# Minibinder design against EthD

The target was the ethyl tert-butyl ether degradation protein EthD from unclassified Chloroflexota.

Target sequence: MTNEPVINVVATQCKPEDEEKFNKWYNEVHIPMIMKFKGVSEVTRYKLPKDSEEYPKYLAIYTFDNADAFKAFGTCPEMAAVQAEMKETWKDGMFTIKWRVQYETIQNWKR

Starting binder sequence: SRIEELFAEYKEVVAEAAVAYEEFAAELREAKAAGDKEELEEAMEEADEVFKELGSELFDIYMEMQALSPKASLKLDDLNHEHVKMYAELEELQ

Predicted starting complex, target first:
């Protein structure tokens, strides 16, 4: 495993009538709970500017310190709390994870 | 198919975690009731080692399944929740 950052990219979709509730929950509850895990250094959410039949509307990119941090996230107490909260809040369903994938850093450029 | 094999392997590891959970939970409850802080710490250290090894096995299976089919790997999420929940419950017992 490398010592470079790893990103977890999560693409989601929900019904249009649920978008306000979904985004509020994601921003105010879900991500703050995930950020309690010290191995996550940054989270950014994005949306498509126009709806698409092919591409999911919402994207979340989680930056983990390295591959070991991402692996540890899978078994940490913060993950347990996140999963429990999510299952209770959305027990009737409201969104779909369309895909989830990790990428390793090749190189980073910043101004 | 390889995806079906990986799913079955994942379930087996979670079943191993459930057995370990029952044993460690009993040990932790006994130590706590007895007020034996040294036994409580020792039992939790052992539980940490076992659950991290099981988590490592689950992680490897997940990554192999995801490489074959990212969509199929999402189906492991409920089983992963069972494992993580058991481990978190042990930590609450100490």
């Amino acid at each position: 495993m490398t010592n470079e950052p790893v990103i977890n990219v999560v693409a989601t979709q929900c019904k249009p009538e649920d978008e306000e509730k979904f985004n509020k929950w994601y921003n105010e509850v879900h991500i703050p709970m995930i950020m309690k895990f010290k191995g996550v250094s940054e989270v950014t959410r994005y949306k498509l500017p126009k709806d698409s039949e092919e591409y999911p509307k919402y994207l979340a990119i989680y930056t983990f310190d390295n591959a070991d941090a991402f692996k540890a996230f899978g078994t940490c107490p913060e993950m347990a709390a996140v999963q429990a909260e999510m299952k209770e809040t959305w027990k009737d369903g409201m969104f779909t994870i369309k895909w989830r994938v990790q990428y390793e850093t090749i190189q980073n450029w910043k101004r | 198919s390889r995806i079906e094999e990986l799913f079955a392997e994942y379930k087996e590891v979670v079943a191993e975690a459930a057995v370990a959970y029952e044993e460690f939970a009993a040990e932790l409850r006994e130590a706590k009731a007895a007020g034996d802080k040294e036994e409580l710490e020792e039992a939790m250290e052992e539980a940490d080692e076992v659950f991290k090894e099981l988590g490592s096995e689950l992680f490897d299976i997940y990554m192999e399944m995801q490489a074959l089919s990212p969509k199929a790997s999402l189906k492991l999420d409920d089983l992963n929740h069972e494992h993580v929940k058991m481990y978190a419950e042990l930590e609450e017992l100490q």

All structures and statements about binding here come from computed predictions, not measurements.

## 1. E91M

This substitution in the binder's third helix was predicted to improve binding greatly. Glu91 had made no lasting contact, whereas Met91 lay against target Pro77, whose nonpolar ring probably suited methionine better than a carboxylate. Binder Tyr87 and Ala88 also settled against that proline, and binder Asp60 gained a salt bridge to target Lys71. The mutant became the best design so far.

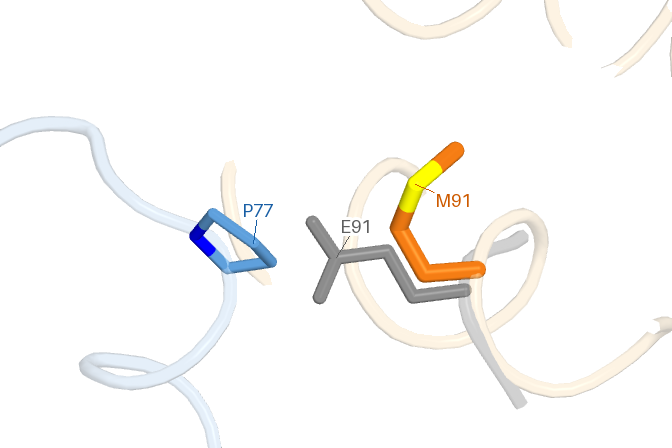
E91M beside target Pro77, with the old side chain gray, the new one orange and target residues blue, as in all close-ups. These views use one predicted model apiece and draw its polar contacts as dashes; the description keeps to bonds found in a majority of the models.

## 2. N80T/V84D

With this pair in helix 3, the modelled interaction got weaker, and neither substitution was kept. Thr80 lost Asn80's hydrogen bond to the backbone of target Gly74. Val84 had nestled among target Thr75, Cys76, Met79 and Ala80, but Asp84 reached only Ala80, perhaps because a charge fitted this largely nonpolar patch poorly. Binder His81 also lost its hydrogen bond to target Gln83.

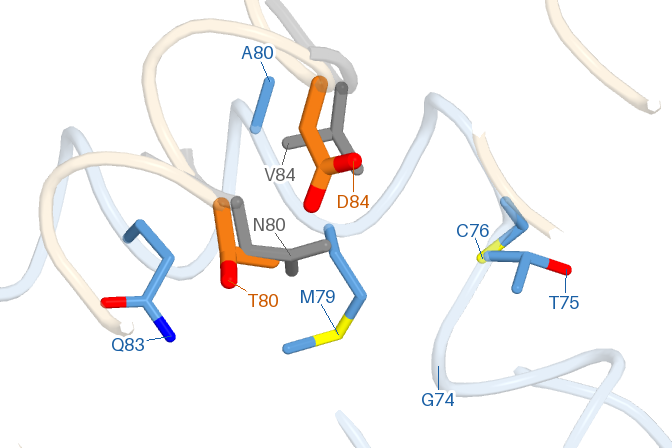
V84D and N80T near target Gly74, Thr75, Met79 and Ala80.

## 3. F59L/A88L

This mutant was expected to be a much weaker binder and was dropped. Phe59, in helix 2, had rested against target Phe70 and Lys71, and Ala88 against target Pro77. The mutant could not be placed reliably on the target, so there were no new contacts to show which leucine was responsible.

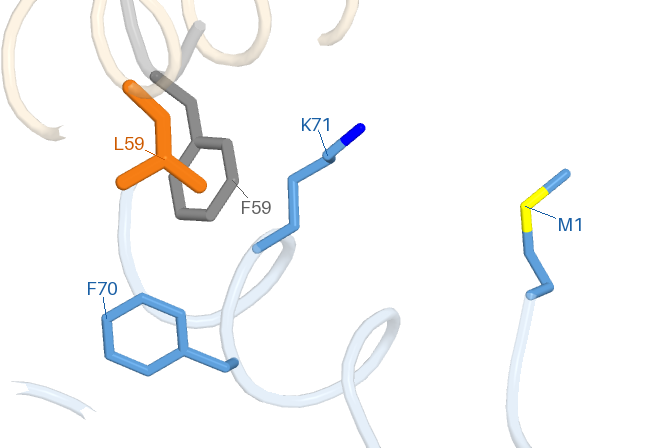
F59L with target Phe70 and Lys71.

## 4. D78H/Y87G/A88I

These helix 3 substitutions were predicted to be very damaging and were rejected. His78 lost Asp78's salt bridge to target Lys87, and Gly87 lost the tyrosine's contact with target Pro77, although Ile88 still met the proline. Binder Asp60 and His81 also parted from target Lys71 and Lys87, respectively. Glycine may additionally have loosened the helix.

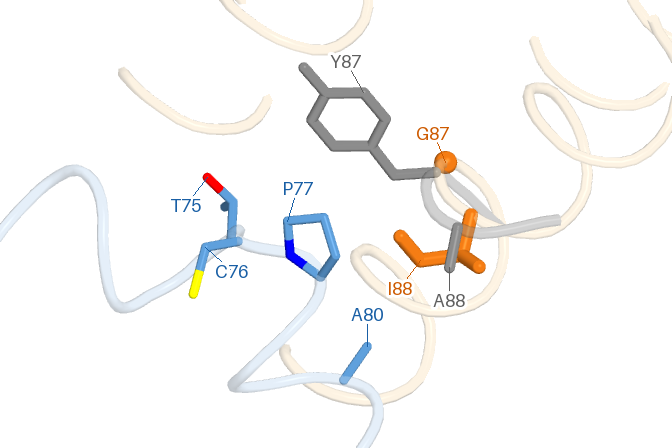
A88I and Y87G near target Thr75, Pro77 and Ala80.

## 5. K85N/Y87H

The pair gave a far poorer predicted binder and was not retained. Lys85 had only grazed target Ala80, and Asn85 made no stable contact. Where Tyr87 had covered target Pro77, the smaller His87 merely brushed target Thr75. Binder Ala88 also left the proline, and binder Asp78 lost its salt bridge, suggesting a wider disturbance along helix 3.

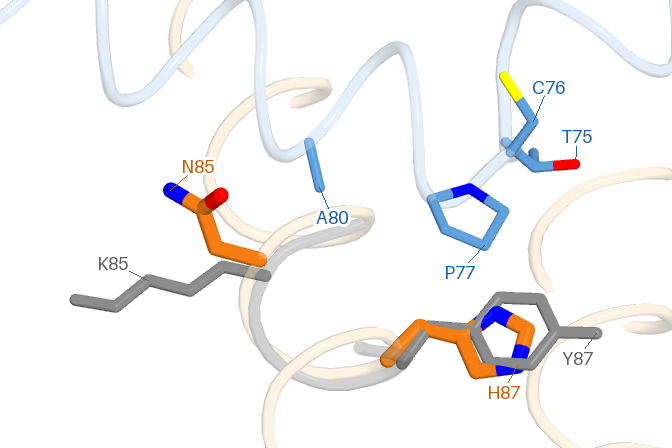
Y87H and K85N near target Thr75, Pro77 and Ala80.

## 6. Y21H

Y21H was predicted to be tolerated, with essentially no change in binding. Neither tyrosine nor histidine at this helix 1 position engaged the target, which probably explained the indifference. Tyr21 stayed.

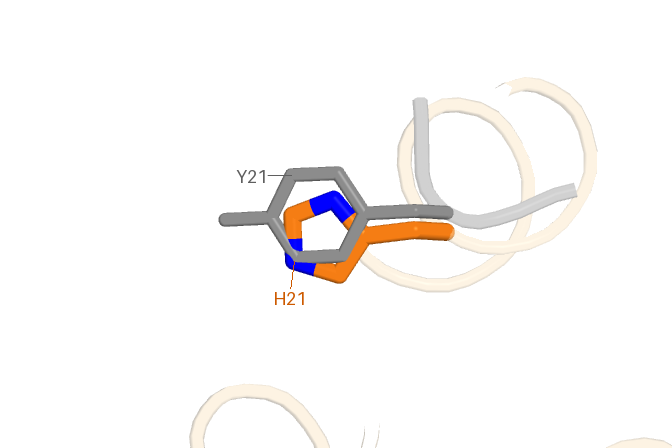
Y21H, with no target residue near enough to be drawn.

## 7. F59H/L74F

Together these substitutions were predicted to improve binding, and the mutant became the best design so far. His59 lay against target Phe70 and Lys71, as Phe59 had. In helix 3, Phe74 kept Leu74's contacts with Ile97 and Arg100 on a target strand. Its broader ring may have covered that surface better, but the partners were unchanged and neither substitution was tested alone.

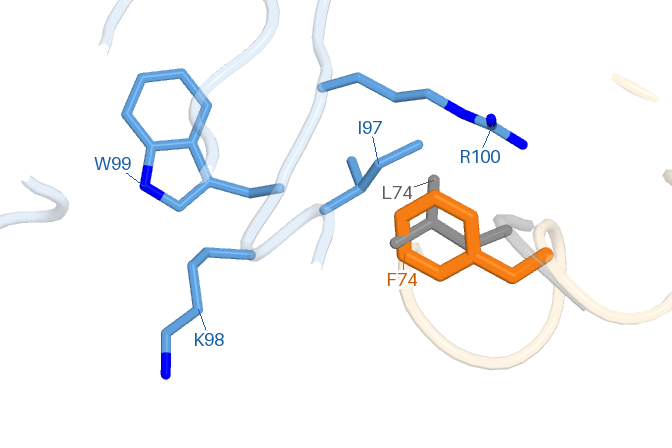
L74F against target Ile97, Lys98, Trp99 and Arg100.

## 8. M91H

Histidine here was predicted to impair binding, so Met91 remained. His91 still touched target Pro77, and binder His83 gained a contact with target Thr75, so no lost contact explained the result. A rigid, polar ring may have fitted the proline less well than a pliable aliphatic chain.

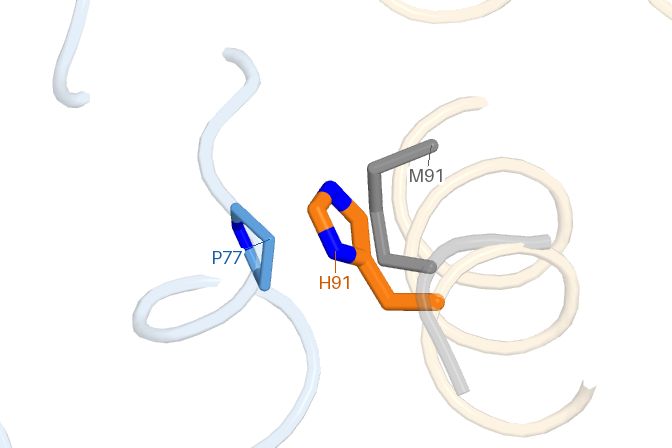
M91H beside target Pro77.

## 9. Y87R

The modelled interaction got weaker with Y87R, which was discarded. Arg87 kept the contact with target Pro77 and added a hydrogen bond to the backbone of target Thr75, a residue that binder His83 now touched too. These additions did not make a better design, possibly because tyrosine's broad aromatic face was a better match for the proline ring.

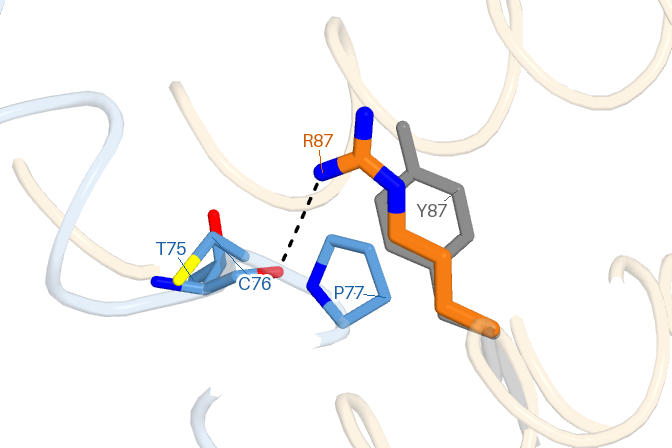
Y87R with target Thr75, Cys76 and Pro77.

## 10. P70N/H81F/V84T

This helix 3 combination was predicted to be advantageous and became the best design so far. Pro70 had made no steady contact, but Asn70 leaned on target Trp99 and hydrogen-bonded to the backbone of target Arg100. His81 had rested on target Gln83, whereas Phe81 spread across Ala80, Gln83, Ala84 and Lys87 of that target helix.

Thr84, similar in shape to valine, preserved the contacts with target Thr75, Met79 and Ala80 while adding a hydrogen bond to Gln83. Any of these changes could have contributed.

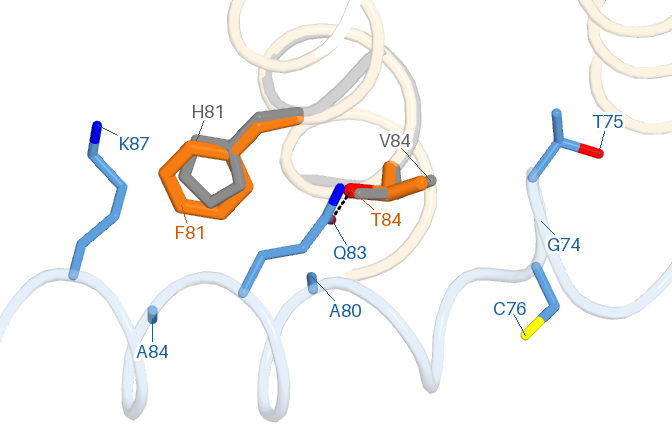
V84T and H81F near target Thr75, Ala80, Gln83, Ala84 and Lys87.

## 11. M91K

Predicted binding was about the same with M91K, and methionine was retained. Lys91 also lay against target Pro77. Its long hydrocarbon stem probably stood in for methionine while keeping the charged tip out of the way.

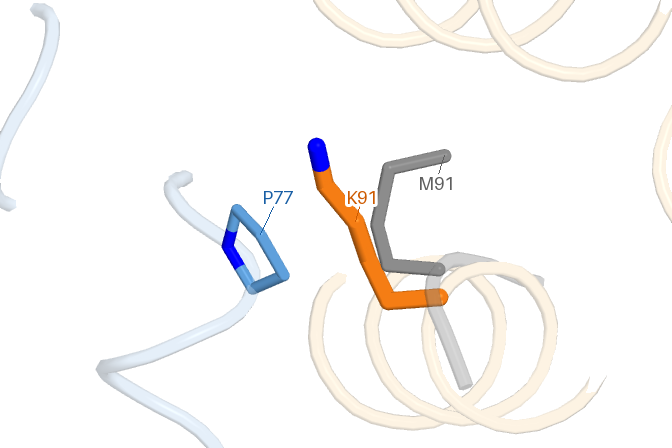
M91K beside target Pro77.

## 12. S56Y/L58K/M63F

This helix 2 mutant was a poorer predicted binder and was set aside. Tyr56 replaced Ser56's hydrogen bond to target Lys71 with a packing contact, while Lys58, like Leu58, only skimmed target Thr75. Phe63 kept Met63's contact with target Gln102 and also reached target Phe70. Binder Gln66 switched its hydrogen bond from Gln102 to the backbone of target Arg100. The extra bulk may not have compensated for the disturbed polar pairings.

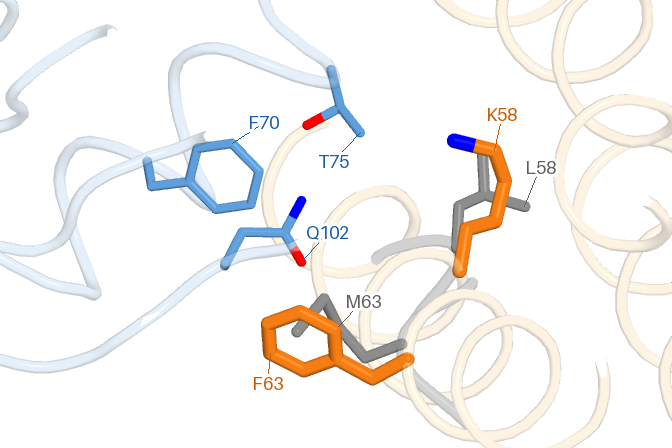
M63F and L58K near target Phe70, Thr75 and Gln102.

## 13. K71D/F74W/A88W

These substitutions were predicted to impair binding severely and were not carried forward. In the binder, Lys71 had lightly touched target Lys98, Phe74 had covered target Ile97, Trp99 and Arg100, and Ala88 had met target Pro77. No dependable arrangement of the mutant complex emerged. Crowding by either tryptophan was plausible, but the cause could not be identified.

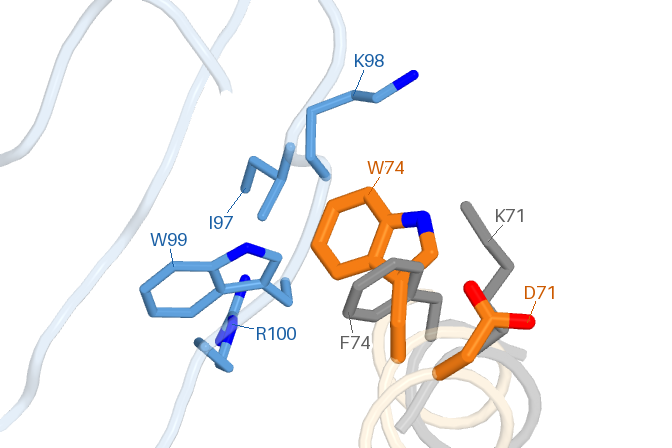
F74W and K71D near target Ile97, Lys98, Trp99 and Arg100.

## 14. M91L

Leucine was predicted to be tolerated without a clear gain, so Met91 stayed. Leu91 maintained the contact with target Pro77. As with lysine, this suggested that the site needed an aliphatic surface rather than methionine specifically.

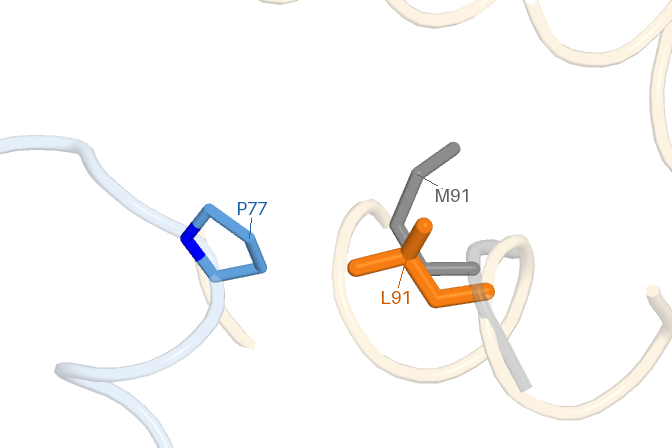
M91L beside target Pro77.

## 15. A88Q

A88Q left the modelled interaction essentially unchanged and was not adopted. Gln88 kept alanine's contact with target Pro77 and extended to target Ala80. The position therefore had room for a longer side chain, and size alone was unlikely to explain the earlier mutants with leucine or isoleucine here.

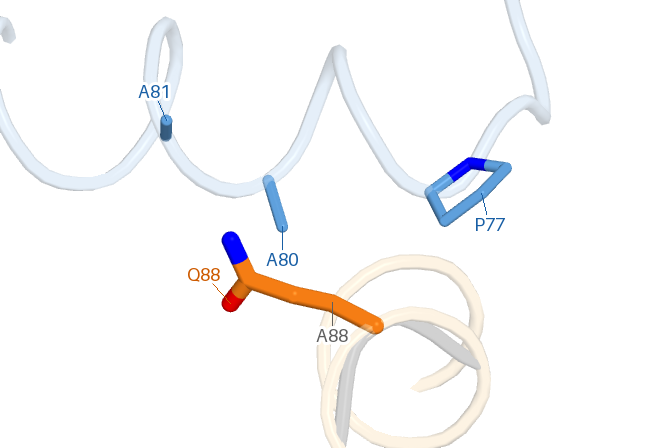
A88Q near target Pro77, Ala80 and Ala81.

## 16. Y62L

This helix 2 mutant was expected to bind about as well as the best design so far, which kept Tyr62. Leu62 lost the tyrosine's hydrogen bond to target Arg100, while binder Met63 gained a contact with target Phe70. Either the bond contributed little or the new packing offset its loss.

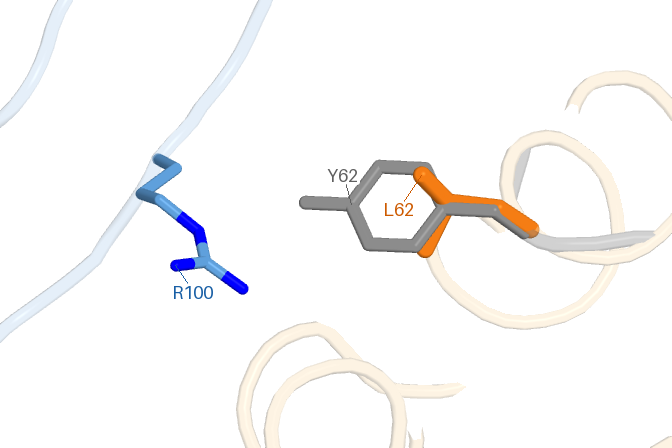
Y62L near target Arg100.

## 17. N70S/D77W/T84V

This mutant was expected to be a weaker binder and was rejected. Ser70 kept Asn70's hydrogen bond to the backbone of target Arg100 but lost target Trp99. Trp77 gave up Asp77's salt bridge to Arg100 and formed a backbone hydrogen bond with target Gln83. Val84 retained the threonine's packing but lost its bond to Gln83, which binder Asn80 picked up. The new bonds apparently did not offset the losses.

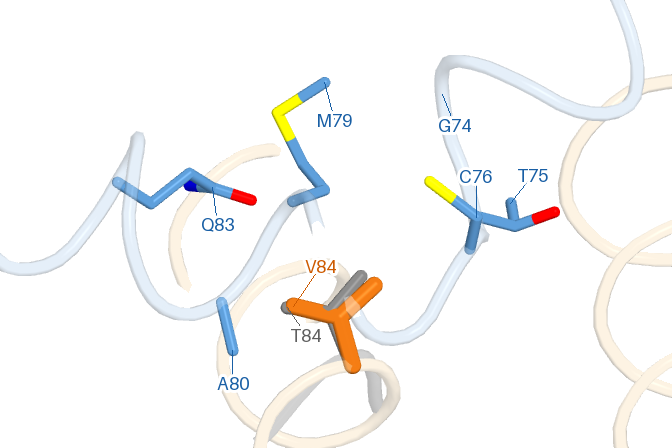
T84V near target Thr75, Met79, Ala80 and Gln83.

## The best design

The best design overall was mutant 10, carrying F59H/P70N/L74F/H81F/V84T/E91M. It was a far better predicted binder than the starting design, and its interface was modelled with confidence.

Final sequence: SRIEELFAEYKEVVAEAAVAYEEFAAELREAKAAGDKEELEEAMEEADEVFKELGSELHDIYMEMQALSNKASFKLDDLNFEHTKMYAELMELQ

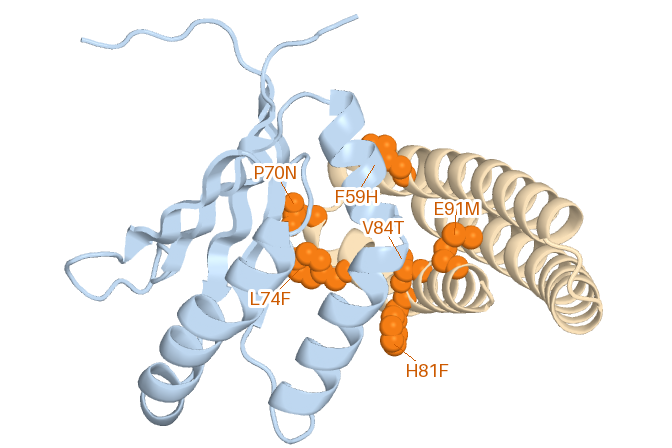
The final complex, with the target pale blue, the binder pale orange and side chains that differ from the start as orange spheres.

## What the predictions favored

The clearest preference was for nonpolar cover over target Pro77. Binder position 91 did about equally well with methionine, leucine or lysine, and less well with histidine or glutamate. Tyrosine was the best residue tried at 87, while alanine or glutamine served at 88.

Along the neighboring target helix, the predictions favored binder Phe81 and Thr84, combining nonpolar packing with a hydrogen bond to target Gln83. On the target strand from Ile97 to Arg100, they favored binder Phe74 and a polar Asn70 able to reach the backbone. Binder His59 supplied a ring against target Phe70 and Lys71. These residues arrived in combinations, so their individual value remained uncertain.

The best model also paired binder Asp60, Asp77 and Asp78 with target Lys71, Arg100 and Lys87, respectively. Binder Ser56, Gln66 and Asn80 added hydrogen bonds to target Lys71, Gln102 and Gly74, while Tyr62 was replaceable.

The predictions argued against replacing binder Tyr87 and, less directly, against combinations that removed those salt bridges, put aspartate at 84, or introduced several bulky aromatics at once. Extra contacts alone did not reliably improve predicted binding.